# Side-chain changes in a nanobody against a late promoter transcription accessory protein

The target was the late promoter transcription accessory protein from Caudoviricetes: MNNLNPFKSQNIIETDEMKGLFKELQELTTRICLQYVEDCGTTVSIDSIHRNIQASIDYDITVFKICANSALLNQPNTNLPPEERIVIAAHTAYNEIVDNGKA

The starting nanobody, numbered sequentially rather than by an antibody scheme, was: QVQLQESGGGLVQAGGSLRLSCAGSGRDLKFYRMAWFRQAPGKEREFVSSINWRTGRTVYRDSVKGRFTIARDNAANAVYLQMNSLKPEDTAVYYCAAAEKGERFSYWGQGTQVTVSS

Predicted structure:
């Protein structure tokens, strides 16, 4: 398991699904940056906007790795192909980050 | 709009403990994702811990896991960060932050200083 766990390794294992999730996180962060600039005009410090965006990026990276590793280690069905198990864990982590209104 | 106020920071010796508080006003914190961040001098602000108010699920940065505990208090409309076994590396301004569902953190307190001396 640990040699197939990209969330604890310095080495990156990139499937198309993992690339897609990372791209969605980057796009969300970029959209937030653009929205802040457009909403603020000249009334809010650019340094303040930059710090909030940087903190959000650090949150995304840190929480994604922690939640994905936990989800992978705690999966109830270990008969699935390793790549599928990794993708399921990544989706679990993504949903934690965005908190998509799960009732 | 929710407003956040941190308190409980101070000077403490290594190995000591502090408890930070984040009091919410304007709206109940139960409607938000809550997190603590910190920023050391000359460094970028970094995530420390988060709590999902509805489920109670917590997340910790690896460097603080086992030493820090985030908790919620509905009656006080507050979130706490219990910090044990403090190290000089924990010296920073600590910020409380809130995010609406599906959004990034956009509500921030002004911060409380934590200084850990060796």
């Amino acid at each position: 398991m640990n040699n197939l766990n990209p969330f604890k390794s310095q080495n990156i294992i990139e499937t198309d699904e993992m690339k897609g999730l990372f791209k969605e996180l980057q796009e969300l962060t970029t959209r937030i940056c653009l929205q802040y600039v457009e909403d603020c005009g000249t009334t809010v410090s650019i340094d303040s906007i930059h710090r909030n965006i940087q903190a959000s990026i650090d949150y995304d990276i840190t929480v994604f790795k922690i939640c994905a590793n936990s989800a992978l280690l705690n999966q109830p069905n270990t008969n699935l192909p390793p790549e599928e198990r990794i993708v399921i864990a990544a989706h679990t982590a993504y949903n934690e980050i965005v908190d998509n209104g799960k009732a | 709009q929710v407003q956040l106020q941190e308190s409980g920071g101070g000077l403490v010796q290594a190995g000591g403990s502090l408890r930070l508080s984040c009091a919410g006003s304007g709206r109940d914190l139960k409607f938000y994702r809550m997190a603590w961040f910190r920023q050391a001098p000359g460094k970028e602000r970094e995530f420390v811990s988060s709590i999902n108010w509805r489920t109670g699920r917590t997340v910790y940065r690896d460097s603080v896991k086992g030493r820090f505990t985030i908790a919620r208090d509905n009656a006080a409309n507050a979130v706490y960060l219990q910090m044990n076994s403090l190290k000089p590396e924990d010296t920073a301004v600590y910020y409380c932050a809130a995010a609406e569902k599906g959004e990034r953190f956009s509500y921030w307190g002004q911060g409380t200083q934590v200084t850990v001396s060796s």

Every structure and outcome described here came from a model's prediction, and none from an experiment.

## Round 1: Arg54Pro/Arg104Val/Phe105Val

Proline replaced the binder's Arg54 in CDR2, and valines replaced Arg104 and Phe105 in CDR3. The starting design had no reliable placement on the target, so the old residues' contacts were unknown.

The variant's predicted affinity came out behind that of the start. It could not be placed reliably either, which left the loss unexplained, and the start remained the current lead.

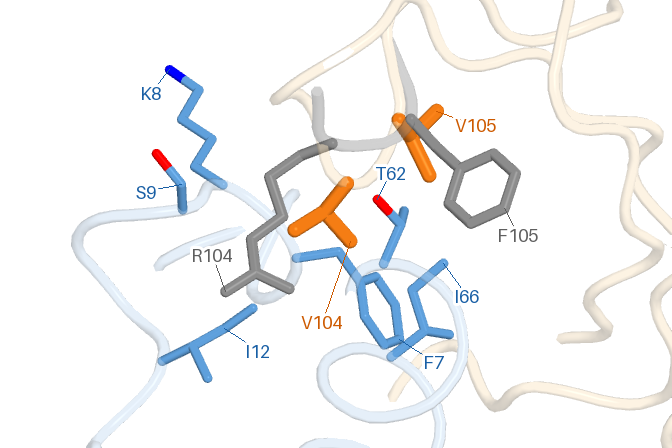
Arg104Val/Phe105Val near target Phe7, Lys8, Ile12 and Ile66, with the old binder overlaid on the new pose (old side chains gray, new ones orange, target residues blue). Here and below, any dashes link polar atoms that lie close in one sampled model; the text counts only contacts that most of the models share.

## Round 2: Ser50Ala/Arg54Lys/Arg57Pro

These CDR2 changes removed a hydroxyl, exchanged one positive side chain for another and introduced a rigid proline. None of the old residues had known partners.

The computed effect on binding was unfavorable, and the changes were dropped. No dependable pose emerged to suggest why.

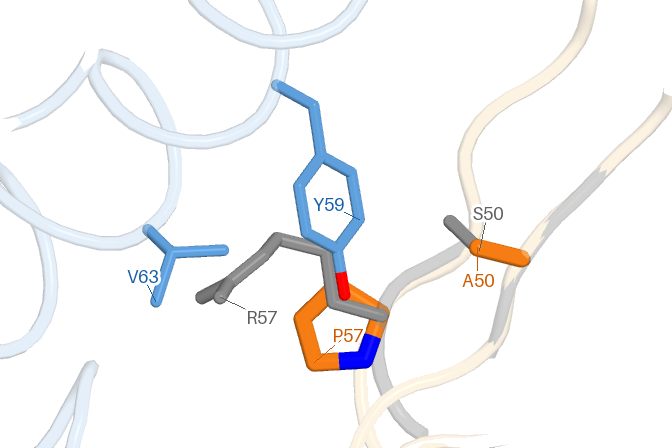
Ser50Ala/Arg57Pro near target Tyr59 and Val63, with the old binder overlaid on the new pose.

## Round 3: Val59Ser

The binder's Val59, a CDR2 residue with no assignable contacts, became a small, polar serine.

The change weakened predicted binding, so valine stayed. Losing hydrophobic surface may have mattered, but the pose was too uncertain to show it.

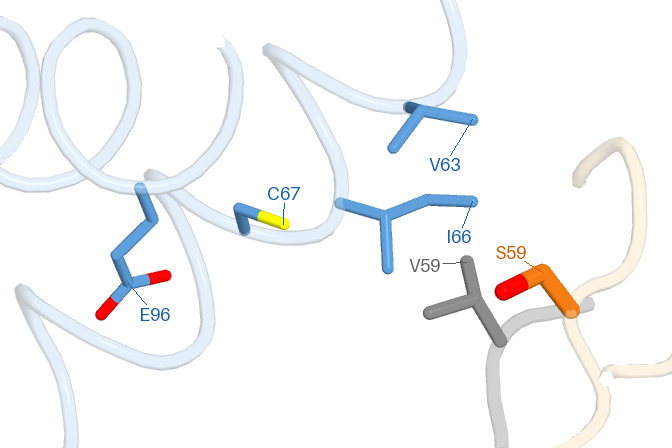
Val59Ser with target Val63, Ile66, Cys67 and Glu96.

## Round 4: Arg54Asn/Arg57Asn/Ser106His

Two CDR2 arginines became neutral asparagines, and Ser106 in CDR3 became histidine. Their earlier contacts were likewise unknown.

This variant was predicted to bind far more tightly and became the current lead. It took up a defined pose in which His106 rested against target Cys33 and Tyr36, while neither asparagine held a lasting contact. The histidine ring plausibly covered a helical surface that serine was too small to reach. Removing positive charge may also have helped, and no single change could be credited.

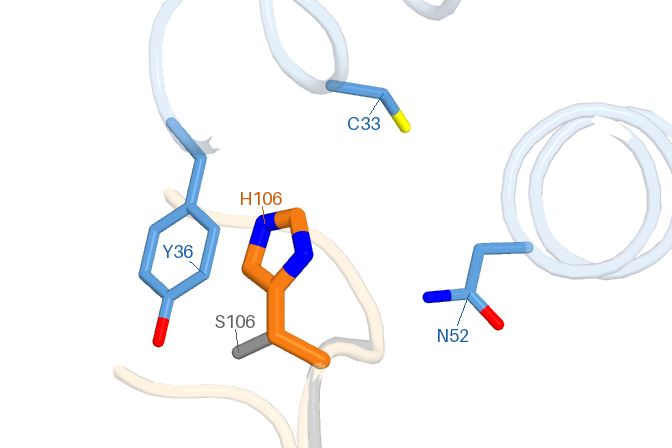
Ser106His near target Cys33, Tyr36 and Asn52, with the old binder overlaid on the new pose.

## Round 5: Tyr107Thr

Tyr107 in CDR3, which formed a hydrogen bond to target Tyr36, was shortened to threonine.

Set against the current lead, the variant came out far behind in modelled affinity and was discarded. It no longer had a well-defined pose, suggesting that this particular lead relied on the tyrosine to settle against the target.

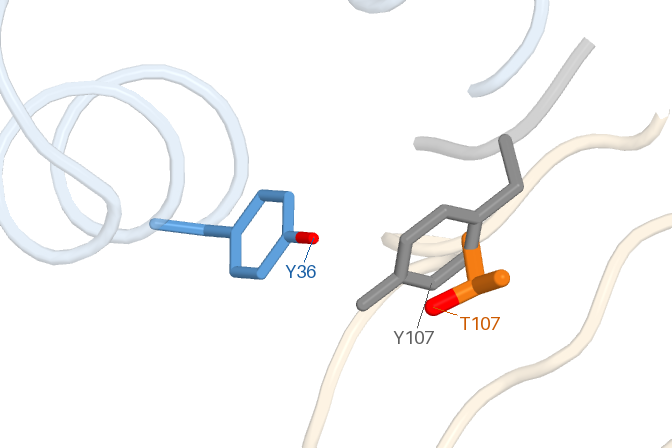
Tyr107Thr beside target Tyr36.

## Round 6: Lys101Gly/Phe105Leu/Tyr107His

Three CDR3 residues changed together. Lys101 had grazed target Lys102, Phe105 had lain against target Tyr59, and Tyr107 had hydrogen-bonded to target Tyr36.

The predicted effect on binding was strongly unfavorable, and the lead stood. The variant had no trustworthy placement. A more flexible loop, the missing phenyl ring or the altered hydrogen bonding could each have contributed.

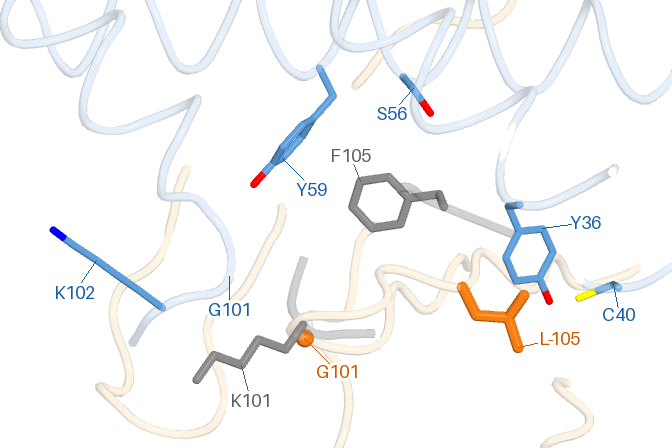
Lys101Gly/Phe105Leu overlaid on the earlier pose, with target Tyr36, Ser56, Tyr59 and Lys102.

## Round 7: Asn52Gln/Lys101Gln

Glutamine replaced both Asn52 in CDR2, which had no persistent target contact, and Lys101 in CDR3, which brushed target Lys102.

The pair weakened computed binding and was not kept. Binder Gln52 still found no partner, while Gln101 skimmed target Asn100 and Ala103. Such marginal contacts did not explain the decline.

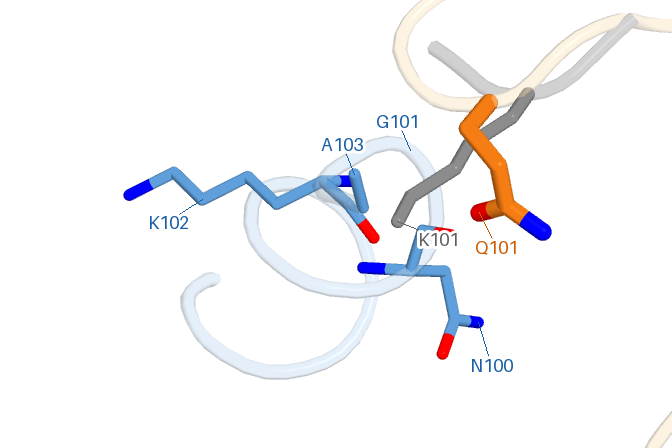
Lys101Gln with target Asn100, Gly101, Lys102 and Ala103.

## Round 8: Arg33Tyr/Lys101Asp/Phe105Gln

Arg33 in CDR1 had both hydrogen-bonded to and leaned on target Tyr59, which Phe105 in CDR3 also contacted. Binder Lys101, whose charge was now reversed, had lightly touched target Lys102.

With these changes, the binder was expected to hold the target far more loosely, and the lead was retained. No reliable pose remained. Replacing two partners of target Tyr59 at once was a likely cause, though the charge reversal could not be excluded.

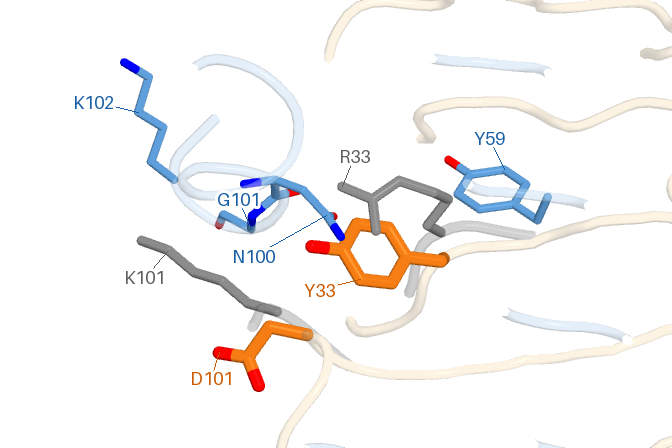
Arg33Tyr/Lys101Asp overlaid on the earlier pose, with target Tyr59, Asn100, Gly101 and Lys102.

## Round 9: Thr55Leu/Tyr107Phe

Thr55 in CDR2, which had no stable contact, became leucine. Tyr107 in CDR3, the hydrogen-bond partner of target Tyr36, lost its hydroxyl but kept its ring.

Predicted affinity fell far behind that of the current lead, and both changes were dropped. The binder shifted on the target, with Phe107 only grazing target Tyr36 and Leu55 making no lasting contact. The hydrogen bond may have steadied this lead's pose, but an indirect effect of the leucine was also possible.

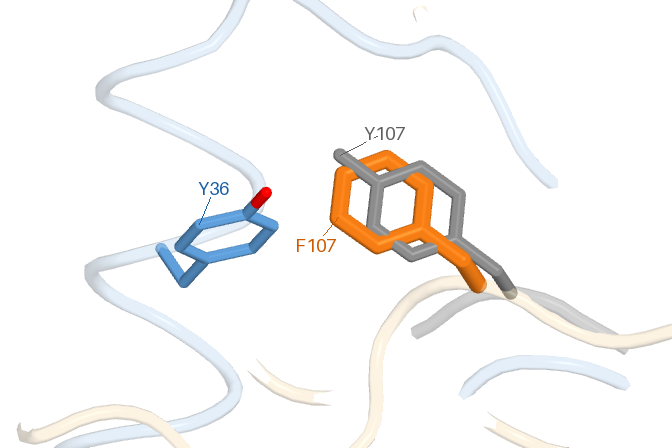
Tyr107Phe beside target Tyr36.

## Round 10: Lys101Leu/His106Leu

Leucines replaced two CDR3 residues: Lys101, at the fringe of target Lys102, and His106, which sat against target Cys33 and Tyr36.

The modelled effect on binding was highly unfavorable, so neither was adopted. The pose became uncertain. This patch may suit a flat, polar ring better than a branched aliphatic chain, although the histidine was not replaced alone.

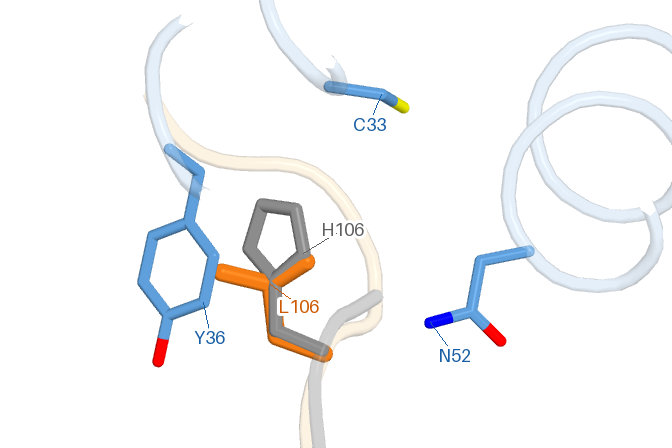
His106Leu overlaid on the earlier pose, with target Cys33, Tyr36 and Asn52.

## Round 11: Ser50Trp

Ser50 in CDR2, which just reached target Tyr59, became tryptophan.

The change greatly weakened predicted binding, and serine stayed. The variant could not be placed with confidence. There was probably too little room for a bulky indole near target Tyr59, which binder Arg33 and Phe105 already flanked.

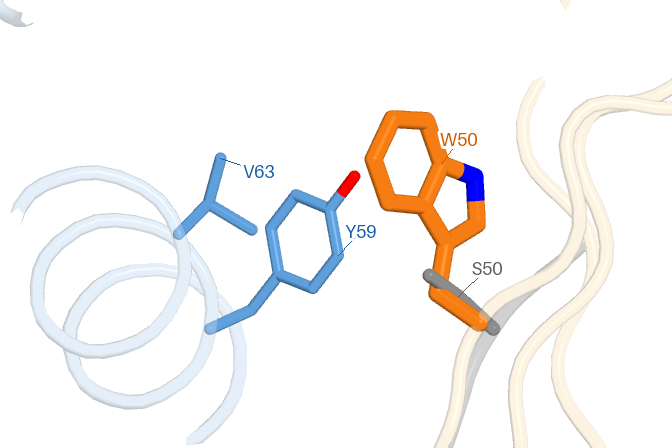
Ser50Trp overlaid on the earlier pose, with target Tyr59 and Val63.

## Round 12: Glu103Val

Glu103 in CDR3, which lay against target Tyr36, became valine.

This variant was computed to bind far more loosely and was set aside. Val103 kept no steady contact with the target. Glutamate's methylene groups can lie along an aromatic ring while its charge stays in water, and the shorter valine probably lacked that reach despite being more hydrophobic.

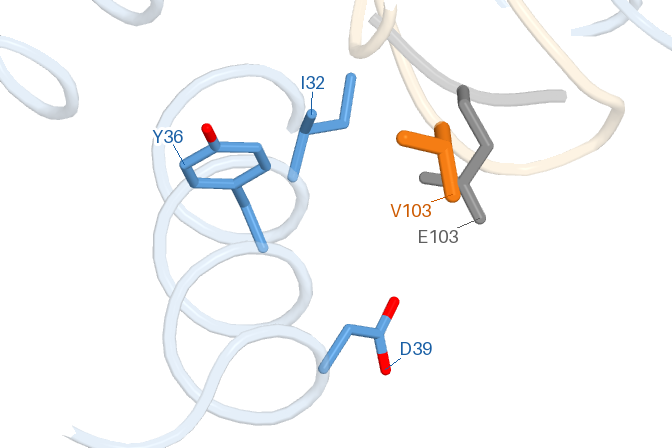
Glu103Val with target Ile32, Tyr36 and Asp39.

## Round 13: Val59Ile

Val59 in CDR2 made glancing contact with target Val63 and Ile66. Isoleucine added one carbon while keeping the branch next to the backbone.

Predicted affinity came out about even with the current lead, which was kept. Ile59 brushed the same residues and also target Tyr59, but all these contacts were light, which probably explained the lack of gain.

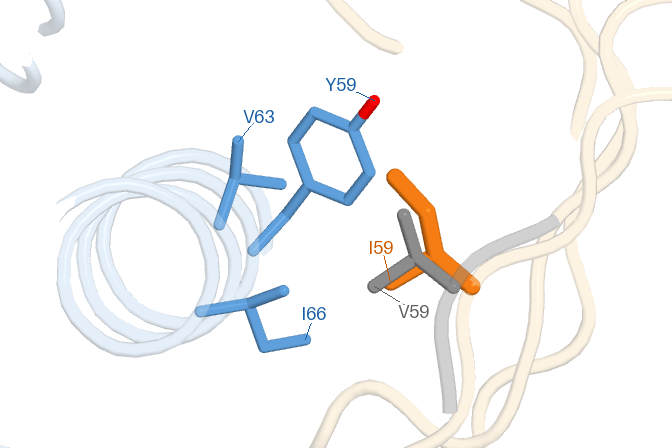
Val59Ile with target Tyr59, Val63 and Ile66.

## Round 14: Phe31Asp/Val59Leu

Phe31 in CDR1, which had no consistent partner, became aspartate. Val59 in CDR2, still only skimming target Val63 and Ile66, became leucine.

The computed effect on binding was favorable, and both changes entered the current lead. Leu59 packed against target Val63 and Ile66, while Asp31 made no lasting contact. Leucine branches farther from the backbone than valine or isoleucine and may have reached this hydrophobic patch better. That reading also fitted the loss with serine, although a contribution from Asp31 could not be separated out.

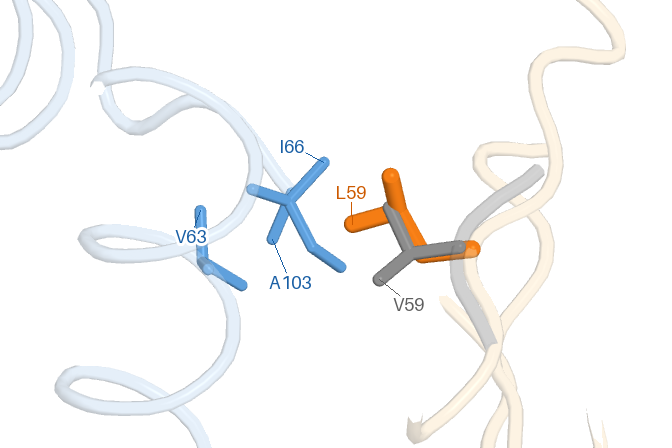
Val59Leu with target Val63, Ile66 and Ala103.

## Round 15: Tyr107Thr

The change from round 5 was made again, now in a binder carrying Asp31 and Leu59. Tyr107 in CDR3 still formed its hydrogen bond to target Tyr36.

Here the change strengthened predicted binding and was carried forward. Thr107 had no steady target contact, and binder Arg104 lost its packing against target Thr29, so the contacts did not explain the gain. Perhaps the round 14 changes had made the pose less dependent on the tyrosine. The same change had given opposite results in two closely related leads.

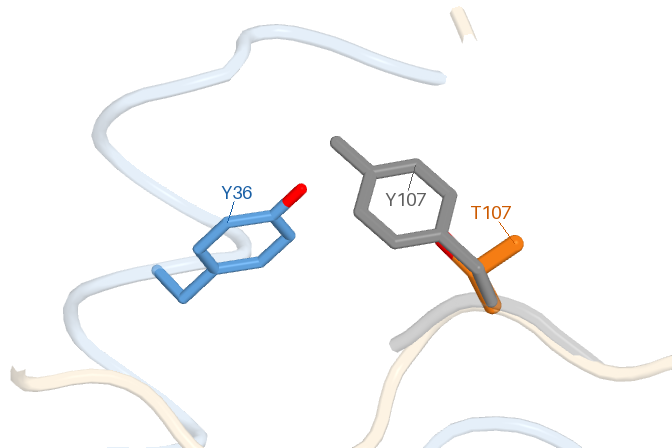
Tyr107Thr beside target Tyr36.

## Round 16: Arg33Tyr

Arg33 in CDR1 became tyrosine, this time alone. The arginine had packed against target Tyr59 and formed hydrogen bonds to it and to the backbone of target Ala103.

The resulting binder was predicted to hold the target far more loosely, so arginine stayed. The defined pose disappeared. Tyrosine probably could not reproduce the flexible reach and multiple hydrogen-bond donors that let arginine engage both partners.

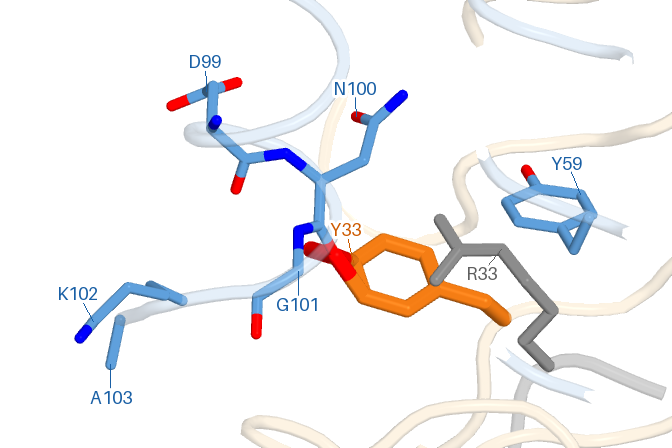
Arg33Tyr with target Tyr59 and the stretch from Asp99 to Ala103.

## Round 17: Gly102Asn/Arg104Leu

In CDR3, Gly102 had lightly touched target Ile32. Binder Arg104 had nestled against target Ile32, Cys33, Ser56 and Asp60, forming a salt bridge with the aspartate.

The variant's modelled affinity came out far behind, and the lead was unchanged. No dependable pose was found. Leucine could not form the salt bridge, which offered a likely reason, but replacing glycine may also have crowded or strained the loop.

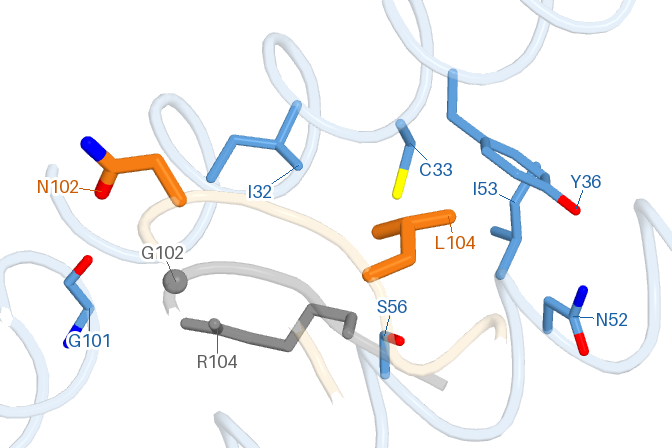
Gly102Asn/Arg104Leu with target Ile32, Cys33, Tyr36 and Ser56.

## Round 18: Lys101Pro/Phe105Tyr

Lys101 in CDR3, by now without a stable contact, became proline. Binder Phe105, which rested on target Tyr59 and made a backbone hydrogen bond to target Ser56, gained a hydroxyl.

The predicted effect on binding was strongly unfavorable, and the pair was rejected. The binder's placement became unreliable. Proline may have distorted CDR3, or the hydroxyl may have fitted poorly beside target Tyr59.

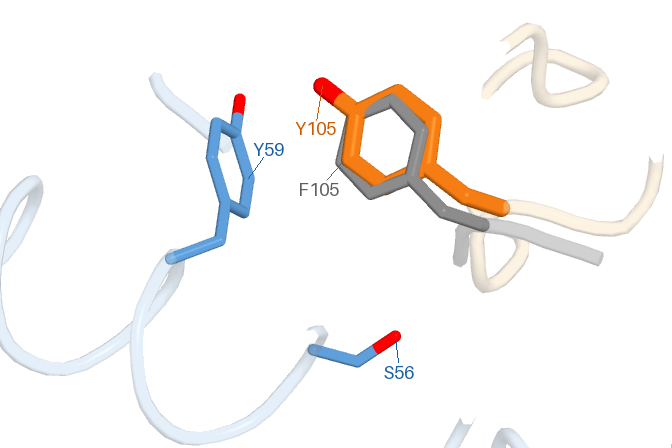
Phe105Tyr overlaid on the earlier pose, with target Ser56 and Tyr59.

## The final design: Phe31Asp/Arg54Asn/Arg57Asn/Val59Leu/Ser106His/Tyr107Thr

The best design overall combined the changes from rounds 4, 14 and 15. It had a confidently modelled interface and was predicted to bind far better than the start.

Its sequence was: QVQLQESGGGLVQAGGSLRLSCAGSGRDLKDYRMAWFRQAPGKEREFVSSINWNTGNTLYRDSVKGRFTIARDNAANAVYLQMNSLKPEDTAVYYCAAAEKGERFHTWGQGTQVTVSS

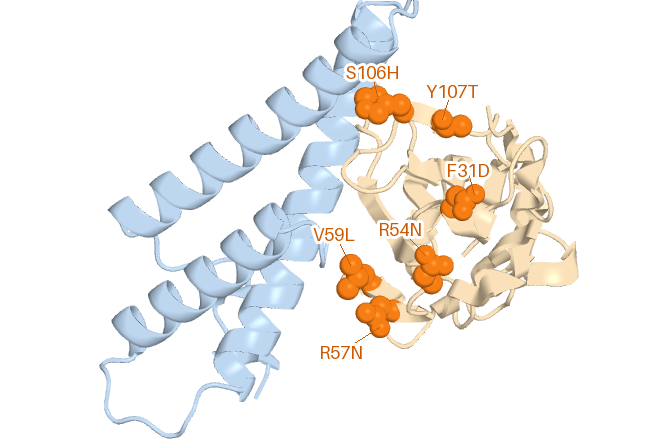
The whole final complex, with the target pale blue, the binder pale orange and the side chains that differ from the start as orange spheres.

## What this target wants from a binder

The predictions favored surrounding target Tyr59 with arginine at binder position 33 and phenylalanine at 105, with a small serine nearby at 50. In CDR3, they favored arginine at 104 to pair with target Asp60, glutamate at 103 to reach target Tyr36, and histidine at 106 against target Cys33 and Tyr36. Leucine at binder position 59 suited the hydrophobic surface at target Ile66. Support for Leu59, Arg104, Phe105 and His106 came from contacts and combined changes, so it was less direct.

Framework residues, none of them varied, carried the rest of the modelled interface. The binder's aromatic Phe37, Phe47 and Trp108 together covered target Ala55, Asp58, Tyr59 and Thr62, with Trp108 also hydrogen-bonding to target Asn52. Binder Arg61 and Asp62 formed salt bridges with target Asp58 and Lys8, respectively. Binder Glu44 and Arg45 hydrogen-bonded to target Gln54, although Arg45 lay close to the like charge of target Arg51.

In the binder, the predictions disfavored tyrosine at 33, bulky tryptophan at 50, polar serine at 59 and short valine at 103, as well as every combination that replaced Arg104, Phe105 or His106. They favored threonine at 107 only once Asp31 and Leu59 were present, so that preference should be checked again in any other background.